Q: What is the target, and what are the starting sequences?

A: The target is the N-terminal domain of the co-chaperone DjlA from Oscillatoriales; the binder is a nanobody. Both are numbered sequentially along the chains shown, not by an antibody scheme. Structures and effects here all come from computation; no experiment has tested them.

Target: MSRSSIVQKAKKGMIYWAIKACSADAEYNNQEKAAVRKMAGLMGVSEQIVEEIEAVIIEEQKLKEKRNALVYDSTVLWE

Starting nanobody: DVQLQASGGGSVQAGGSLRLSCVASQNILNFFVLGWYRQVPGSQRERVALILFGEPFYAGSVEGRFTISRDNAKNSIYLQMNNLKPEDSAVYYCRAAGPLDYWGQGTQVTVSS

Modelled complex:
């Protein structure tokens, strides 16, 4: 694995963790999306890659919600 | 492991001010997100303010009244809270997030009308 490839993966990882942190328990809003894109541009991470990372995080959230709805339906248990 | 120690909470009349402090046990430059969150018992923790890649962002309910800042030399994050309202009463938690996600123990803010 080339040195450039390792650095690029680290930059993408930083973007992923930043978006994940913004999304955890609050809405990831347009101002925050703009700040992420500004930093990605400075790091040489393309807009396409940022959009792919955002889509992955949305799918992670959907899977978490689906799992929780299947496993923890507390309204039924209280009836 | 990183420890965050939040302080500066207390009781204050509506319209008053408080300054919260959070001291990190490691260099805060290691984190991509630094923030303050608050929680009222029985509710989800809500984001109040954050620094994302050095830029501050605020919840609409506190914008213009609260200011988040940091002091890299002291490994500290601050929240200056002005014109406090009873709905600002909560436990306030500081956060430092990068590859790992760390939270402080919280400091109580109580605003009486």
């Amino acid at each position: 694995m080339s040195r450039s490839s390792i650095v690029q993966k680290a930059k993408k990882g930083m973007i992923y963790w930043a978006i994940k942190a913004c999304s955890a328990d609050a809405e990831y809003n347009n101002q925050e999306k703009a700040a992420v894109r500004k930093m990605a541009g400075l790091m040489g991470v393309s807009e396409q890659i940022v959009e792919e990372i955002e889509a992955v995080i949305i799918e992670e959230q959907k899977l978490k919600e689906k799992r929780n709805a299947l496993v923890y339906d507390s309204t039924v248990l209280w009836e | 492991d990183v420890q965050l120690q939040a302080s500066g909470g207390g009781s204050v009349q509506a319209g008053g001010s408080l300054r919260l402090s959070c001291v990190a046990s490691q260099n805060i430059l290691n984190f991509f997100v630094l923030g303050w969150y608050r929680q009222v018992p029985g509710s989800q923790r809500e984001r109040v303010a954050l620094i994302l890649f050095g830029e501050p962002f605020y919840a609409g309910s506190v914008e213009g009244r609260f200011t988040i800042s940091r002091d890299n030399a002291k490994n500290s994050i601050y929240l200056q809270m002005n014109n406090l309202k009873p709905e600002d009463s909560a436990v306030y938690y500081c956060r430092a997030a990068g590859p790992l996600d760390y939270w402080g123990q919280g400091t109580q803010v109580t605003v009486s009308s």

Q: How does the starting design sit?

A: In the model it covers a mostly helical surface with a greasy centre and a charged rim. The binder's Phe32 rests against the target's Met14 and Trp17, Val33 against Ala21, and Arg95 hydrogen-bonds to the backbone of Ala21. Leu52 touches Cys22 and Glu32, Phe53 reaches Ile15, Ala18 and Met39, and Phe57 meets Gln31 and Ala35. At the rim, Arg47 forms a salt bridge with Glu32 and hydrogen bonds to the backbone of Cys22 and Glu27, Glu55 pairs with Lys38, and Tyr37 lies against Asp25. Each trial below changes the best design so far and is compared with it.

Q: Trial 1 is phenylalanine 57 to glutamine, in the second binding loop (CDR2). Predict the direction in which this swap shifts affinity for the target.

A: Neither direction; predicted affinity is about unchanged, and the starting design remains the best so far. Phe57 touched the target's Gln31 and Ala35; Gln57 touches Gln31 and Glu32. A polar side chain probably suits that polar pair well enough to offset the lost greasy contact with Ala35.

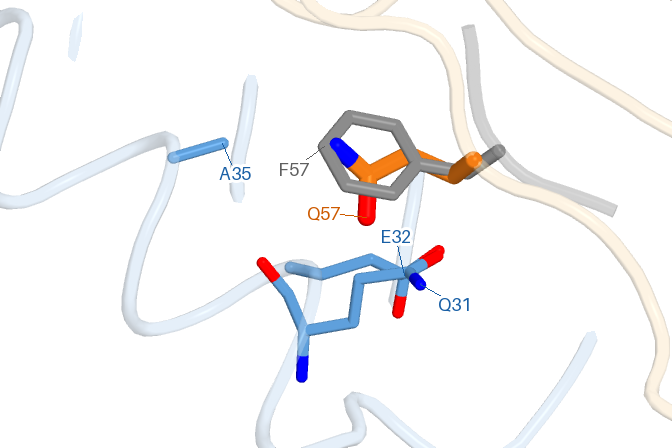
Close-up of phenylalanine 57 (gray) to glutamine (orange), with the target's Gln31, Glu32 and Ala35 in blue. These views use one predicted model apiece and draw its polar contacts as dashes; only those that persist from model to model count as bonds in the text.

Q: Trial 2 is leucine 52 to alanine, also in CDR2. Estimate whether it improves, impairs or maintains binding.

A: It likely impairs binding, so the swap is dropped. Leu52 lay against the target's Cys22 and Glu32, whereas the model can't place Ala52 with confidence. Alanine is probably too small to fill the space leucine occupied.

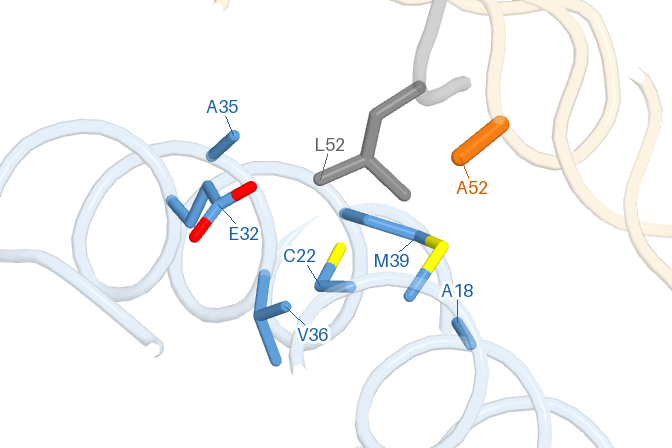
Close-up of leucine 52 to alanine, with the target's Ala18, Cys22, Glu32, Ala35, Val36 and Met39.

Q: Trial 3 is leucine 52 to lysine. How's binding affected?

A: Negatively, by prediction, and leucine stays. Glu32 is nearby on the target, yet Lys52 gets no reliable position and no dependable salt bridge. The likely problem is a charged side chain facing a largely greasy patch.

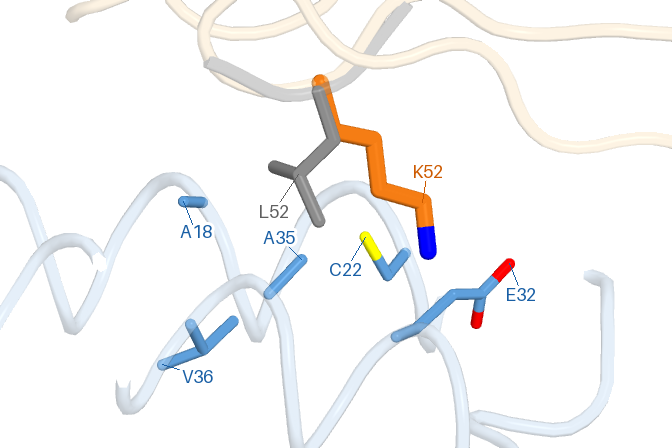
Close-up of leucine 52 to lysine, laid onto the earlier design's pose, with the target's Ala18, Cys22, Glu32, Ala35 and Val36.

Q: Trial 4 is phenylalanine 57 to isoleucine. Is binding to the target preserved in this variant?

A: Preserved and improved, the model predicts, so Ile57 is carried forward. Like Gln57, it touches the target's Gln31 and Glu32, while the binder's Glu55 gains a contact with Ala35. A compact greasy side chain may simply fit this edge better than a broad ring.

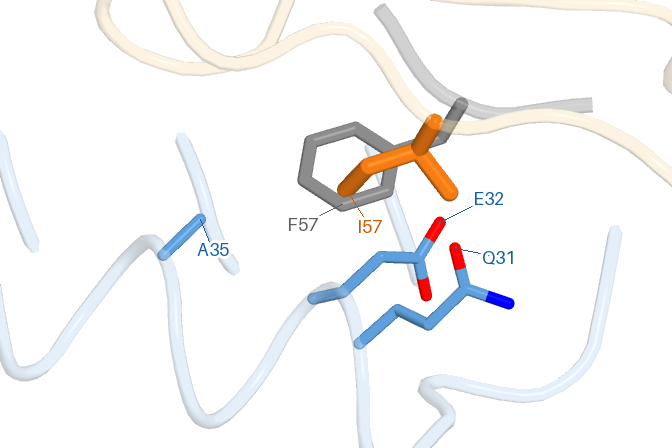
Close-up of phenylalanine 57 to isoleucine, with the target's Gln31, Glu32 and Ala35.

Q: Trial 5 is leucine 52 to phenylalanine, now beside Ile57. Predict the direction in which it shifts affinity.

A: Downward; predicted affinity drops, and Leu52 stays. Leu52 touches the target's Cys22, Glu32 and Ala35. Phe52 trades Glu32 for Ala18 and Val36, but Val33 lets go of Ala21 and Pro99 lets go of Trp17. The larger ring perhaps gains its own contacts at its neighbours' expense.

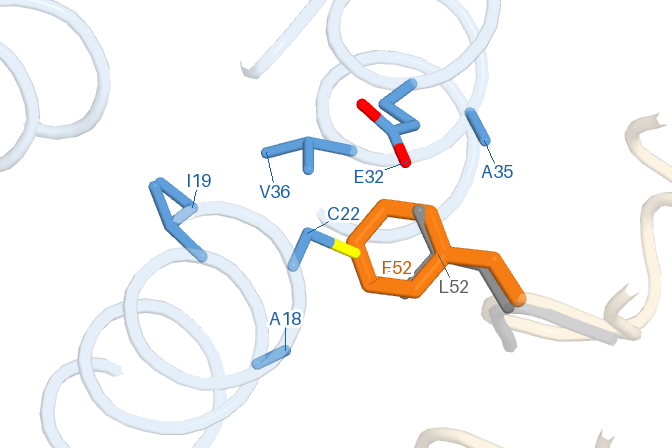
Close-up of leucine 52 to phenylalanine, with the target's Ala18, Ile19, Cys22, Glu32, Ala35 and Val36.

Q: Trial 6 is glycine 98 to aspartate, in the third binding loop (CDR3). Estimate whether it improves, impairs or maintains binding.

A: It likely impairs binding, and by a large margin, so Gly98 stays. Glycine only grazes the target's Trp17, and Asp98 has no trustworthy placement. The contacts don't explain so large a drop; perhaps the loop needs glycine's small size or flexibility.

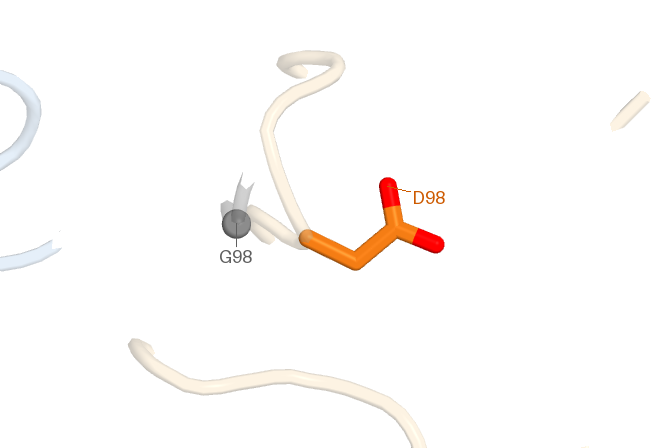
Close-up of glycine 98 to aspartate, with no target residue close enough to be drawn.

Q: Trial 7 is leucine 50 to lysine, at the edge of CDR2. How's binding affected?

A: Positively, the model predicts, and Lys50 is carried forward. Leu50 made only slight contact with the target's Glu32. Lys50 forms salt bridges with Asp25 and Glu32 and hydrogen-bonds to the backbone of Glu27. Arg47 gives up its backbone hydrogen bonds but gains a salt bridge with Glu27, while Arg95 no longer rests against Ala21. A positive charge among three acidic residues is the likely reason for the gain.

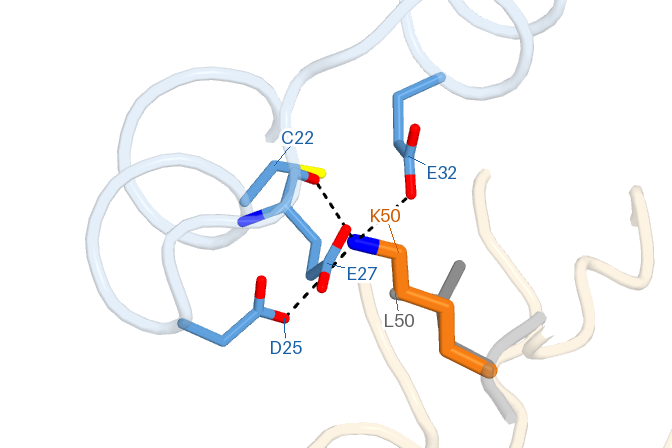
Close-up of leucine 50 to lysine, with the target's Cys22, Asp25, Glu27 and Glu32.

Q: Trial 8 combines asparagine 30 to serine in the first binding loop (CDR1), leucine 52 to phenylalanine, and proline 99 to tyrosine in CDR3. Is binding preserved in this variant?

A: Preserved and improved, by prediction, so all three swaps are carried forward. Position 30 has no steady target contact before or after. Phe52 keeps leucine's contacts with Cys22, Glu32 and Ala35 and adds Ala18 and Val36. Position 99 touches Trp17 either way. Lys50 and Val33 both gain contact with Cys22, though Phe53 loses Ile15 and Arg95 loses a salt bridge with Asp25. Extra aromatic surface may help, but the trial can't say which swap earns the gain.

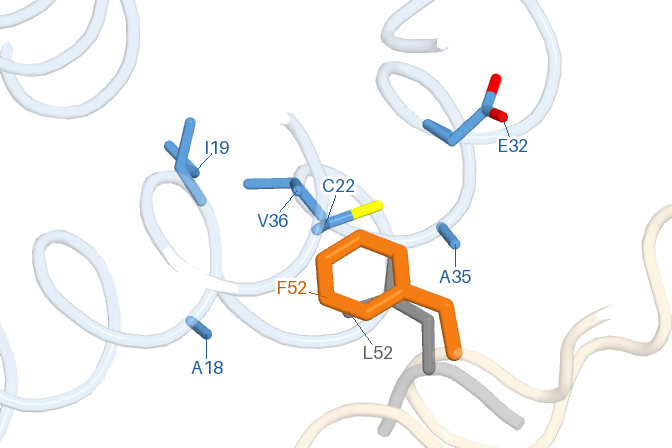
Close-up of leucine 52 to phenylalanine from the triple swap, with the target's Ala18, Ile19, Cys22, Glu32, Ala35 and Val36.

Q: Trial 9 is phenylalanine 32 to valine, in CDR1. Predict the direction in which it shifts affinity.

A: Downward; predicted affinity drops, and Phe32 stays. Phenylalanine covers the target's Met14, Trp17, Ala18 and Ala21; valine keeps only Met14 and Ala18. Val33 also loses Ala21 and Cys22. Valine is probably too small, and lacks the aromatic ring to lie against Trp17.

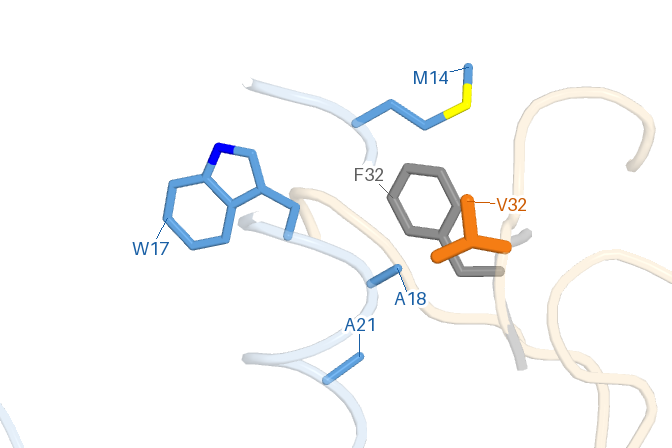
Close-up of phenylalanine 32 to valine, with the target's Met14, Trp17, Ala18 and Ala21.

Q: Trial 10 combines phenylalanine 32 to tryptophan, phenylalanine 52 to arginine, and phenylalanine 53 to glutamate. Estimate whether it improves, impairs or maintains binding.

A: It likely impairs binding severely, and all three phenylalanines stay. Together they cover the greasy centre, from the target's Met14 and Trp17 across to Val36 and Met39. None of the replacements is placed reliably. Two charges entering that centre are a plausible cause, but the swaps can't be separated here.

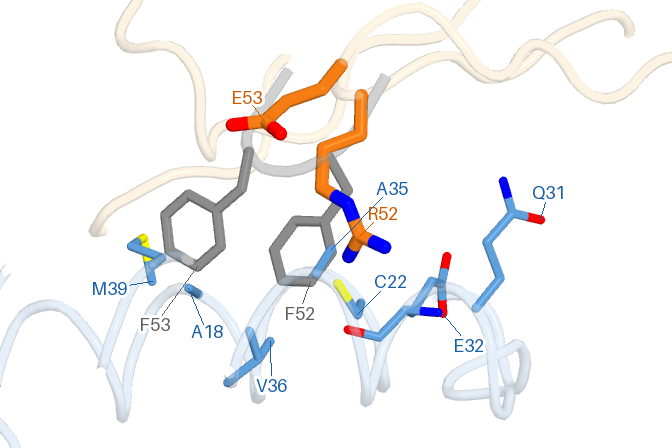
Close-up of phenylalanine 52 to arginine and phenylalanine 53 to glutamate, with the target's Ala18, Cys22, Gln31, Glu32, Ala35, Val36 and Met39.

Q: Trial 11 is phenylalanine 52 to methionine. How's binding affected?

A: Negatively, and strongly so, by prediction; Phe52 stays. Met52 keeps the target's Ala18, Cys22 and Glu32 but loses Ala35 and Val36. Lys50 and Val33 also lose Cys22, while Arg95 gains a salt bridge with Asp25. Methionine is greasy too, so the weaker cover over Ala35 and Val36 may matter, though it hardly accounts for the size of the drop.

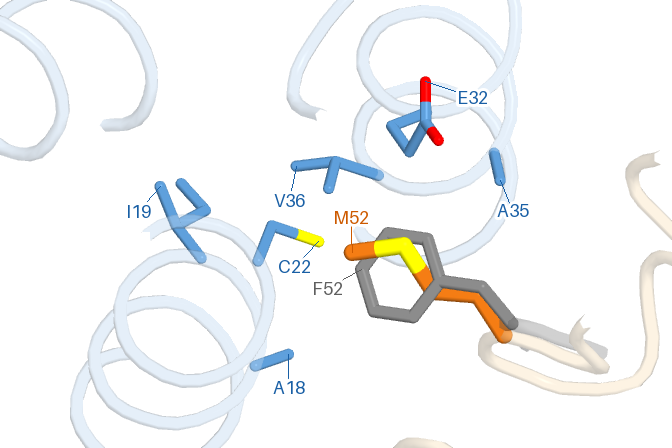
Close-up of phenylalanine 52 to methionine, with the target's Ala18, Ile19, Cys22, Glu32, Ala35 and Val36.

Q: Trial 12 is phenylalanine 53 to serine, in CDR2. Is binding preserved in this variant?

A: No, it's predicted to be greatly reduced, so Phe53 stays. Phenylalanine spreads over the target's Met14, Ala18, Ala35, Val36 and Met39, while Ser53 can't be positioned with any certainty. A small polar side chain probably leaves this greasy patch uncovered.

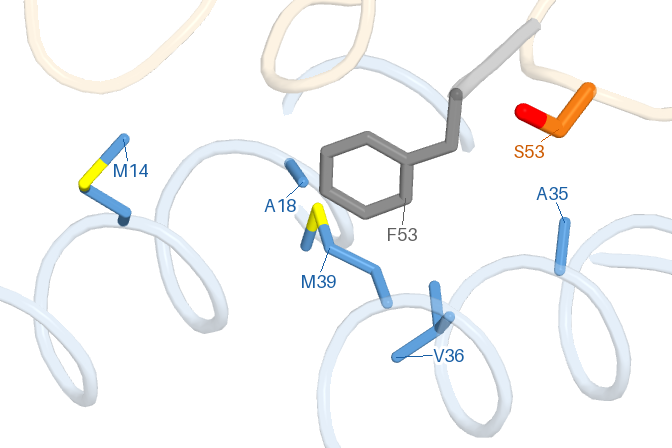
Close-up of phenylalanine 53 to serine, with the target's Met14, Ala18, Ala35, Val36 and Met39.

Q: Trial 13 is phenylalanine 52 to leucine. Predict the direction in which it shifts affinity.

A: Neither direction; predicted affinity is about the same, and Phe52 stays in the best design so far. Leu52 gives up the target's Ala18 and Val36 but holds Cys22, Glu32 and Ala35. Lys50 and Val33 lose Cys22, just as they do with methionine, so that loss alone can't be decisive. Phe53 regains Ile15 and Arg95 regains Asp25, which may balance the account.

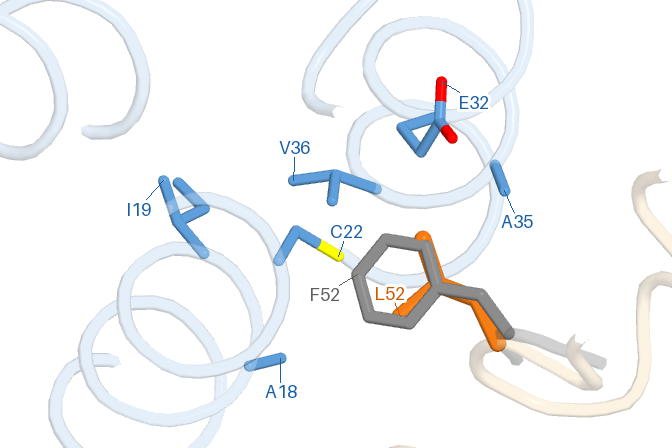
Close-up of phenylalanine 52 to leucine, with the target's Ala18, Ile19, Cys22, Glu32, Ala35 and Val36.

Q: Trial 14 is phenylalanine 53 to aspartate. Estimate whether it improves, impairs or maintains binding.

A: It likely impairs binding by a large margin, and Phe53 stays. The ring's broad greasy contacts are replaced by a side chain the model can't settle. The target's Lys38 is close by, but no dependable salt bridge appears; a negative charge probably suits the surrounding greasy surface badly.

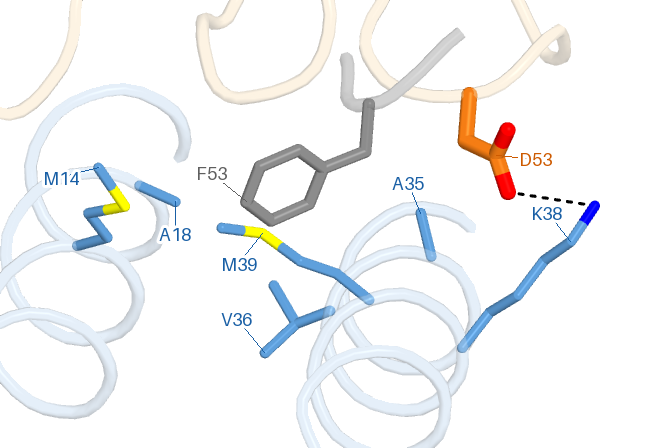
Close-up of phenylalanine 53 to aspartate, with the target's Met14, Ala18, Ala35, Val36, Lys38 and Met39.

Q: Trial 15 combines isoleucine 57 to valine with alanine 97 to valine and tyrosine 99 to valine, both in CDR3. How's binding affected?

A: Negatively, and strongly, by prediction, so none of the three is kept. Val57 holds the target's Gln31 but loses Glu32, Val97 now meets Ala21, and Val99 still touches Trp17. Arg95 loses its hydrogen bond to the backbone of Ala21, and Lys50 loses Cys22. Crowding from the bulkier residue 97 could disturb Arg95, but the combination leaves the blame unassigned.

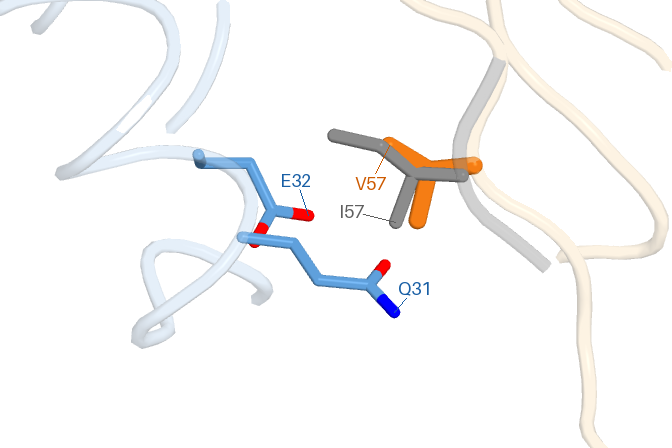
Close-up of isoleucine 57 to valine from the triple swap, with the target's Gln31 and Glu32.

Q: Trial 16 is valine 33 to isoleucine, in CDR1. Is binding preserved in this variant?

A: No, it's predicted to be reduced, and Val33 stays. Both side chains touch the target's Ala21 and Cys22. Lys50 loses Cys22 and Arg95 gains Asp25, but the same shifts accompany the neutral leucine at 52, so they don't explain the drop. Isoleucine's extra bulk may fit poorly here.

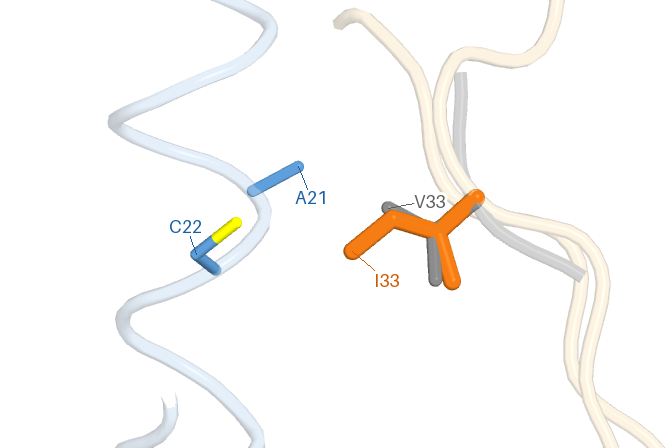
Close-up of valine 33 to isoleucine, with the target's Ala21 and Cys22.

Q: Trial 17 is glycine 98 to leucine. Predict the direction in which it shifts affinity.

A: Sharply downward, by prediction, and Gly98 stays. Glycine and leucine alike only graze the target's Trp17 and Ala21, so direct contact doesn't explain the result. As aspartate also does badly here, the loop may tolerate no side chain at this position, whatever its chemistry.

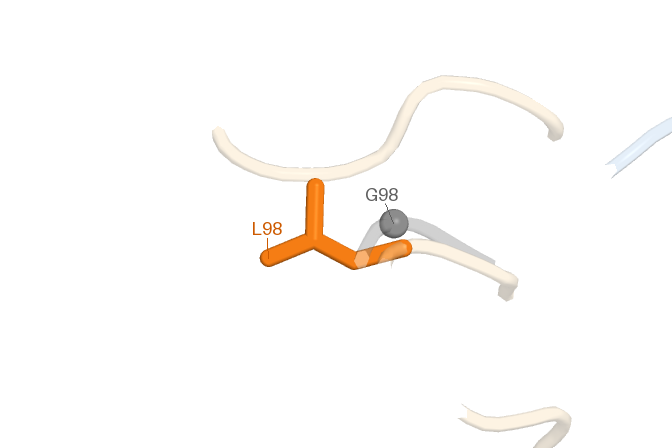
Close-up of glycine 98 to leucine, with no target residue close enough to be drawn.

Q: Which design ends up the overall best?

A: The one from trial 8, with Ser30, Lys50, Phe52, Ile57 and Tyr99. It is predicted to bind far better than the start, and its modelled interface is confident.

Final nanobody: DVQLQASGGGSVQAGGSLRLSCVASQNILSFFVLGWYRQVPGSQRERVAKIFFGEPIYAGSVEGRFTISRDNAKNSIYLQMNNLKPEDSAVYYCRAAGYLDYWGQGTQVTVSS

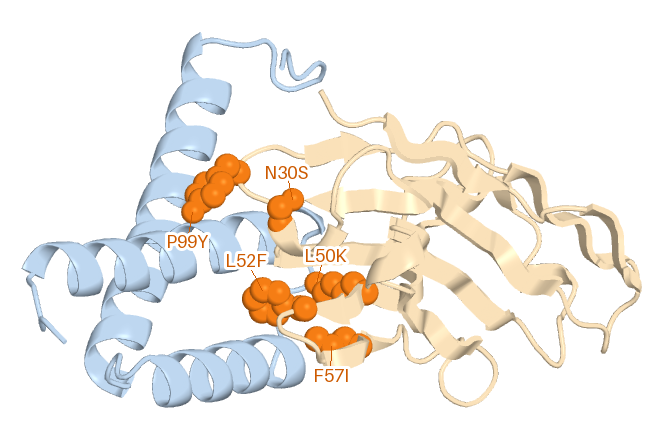
The whole final complex, target pale blue and binder pale orange, with the side chains that differ from the start as orange spheres.

Q: What does this target want from a binder?

A: The predictions favor a greasy centre with positive charge beside it. Phe32 and Phe53 carry the centre: valine at 32 loses ground, and serine or aspartate at 53 loses far more. Position 52 wants a greasy side chain of the right shape. Leucine and phenylalanine are near equals in the final setting, methionine does badly, and alanine and lysine lose to leucine in the starting design. Val33 is best left alone, since even isoleucine costs something.

At the rim, Lys50 answers the target's Asp25 and Glu32, while Arg47 pairs with Glu27. Isoleucine suits position 57 better than phenylalanine, with glutamine about level with phenylalanine; valine there was tried only in a combination. Gly98 should stay glycine. Tyr99 sits against Trp17, but its own share of the gain is untested, as is that of Ser30. Above all, the predictions advise against putting polar or charged side chains at 53, or a charge at 52, where the target's surface is mostly greasy.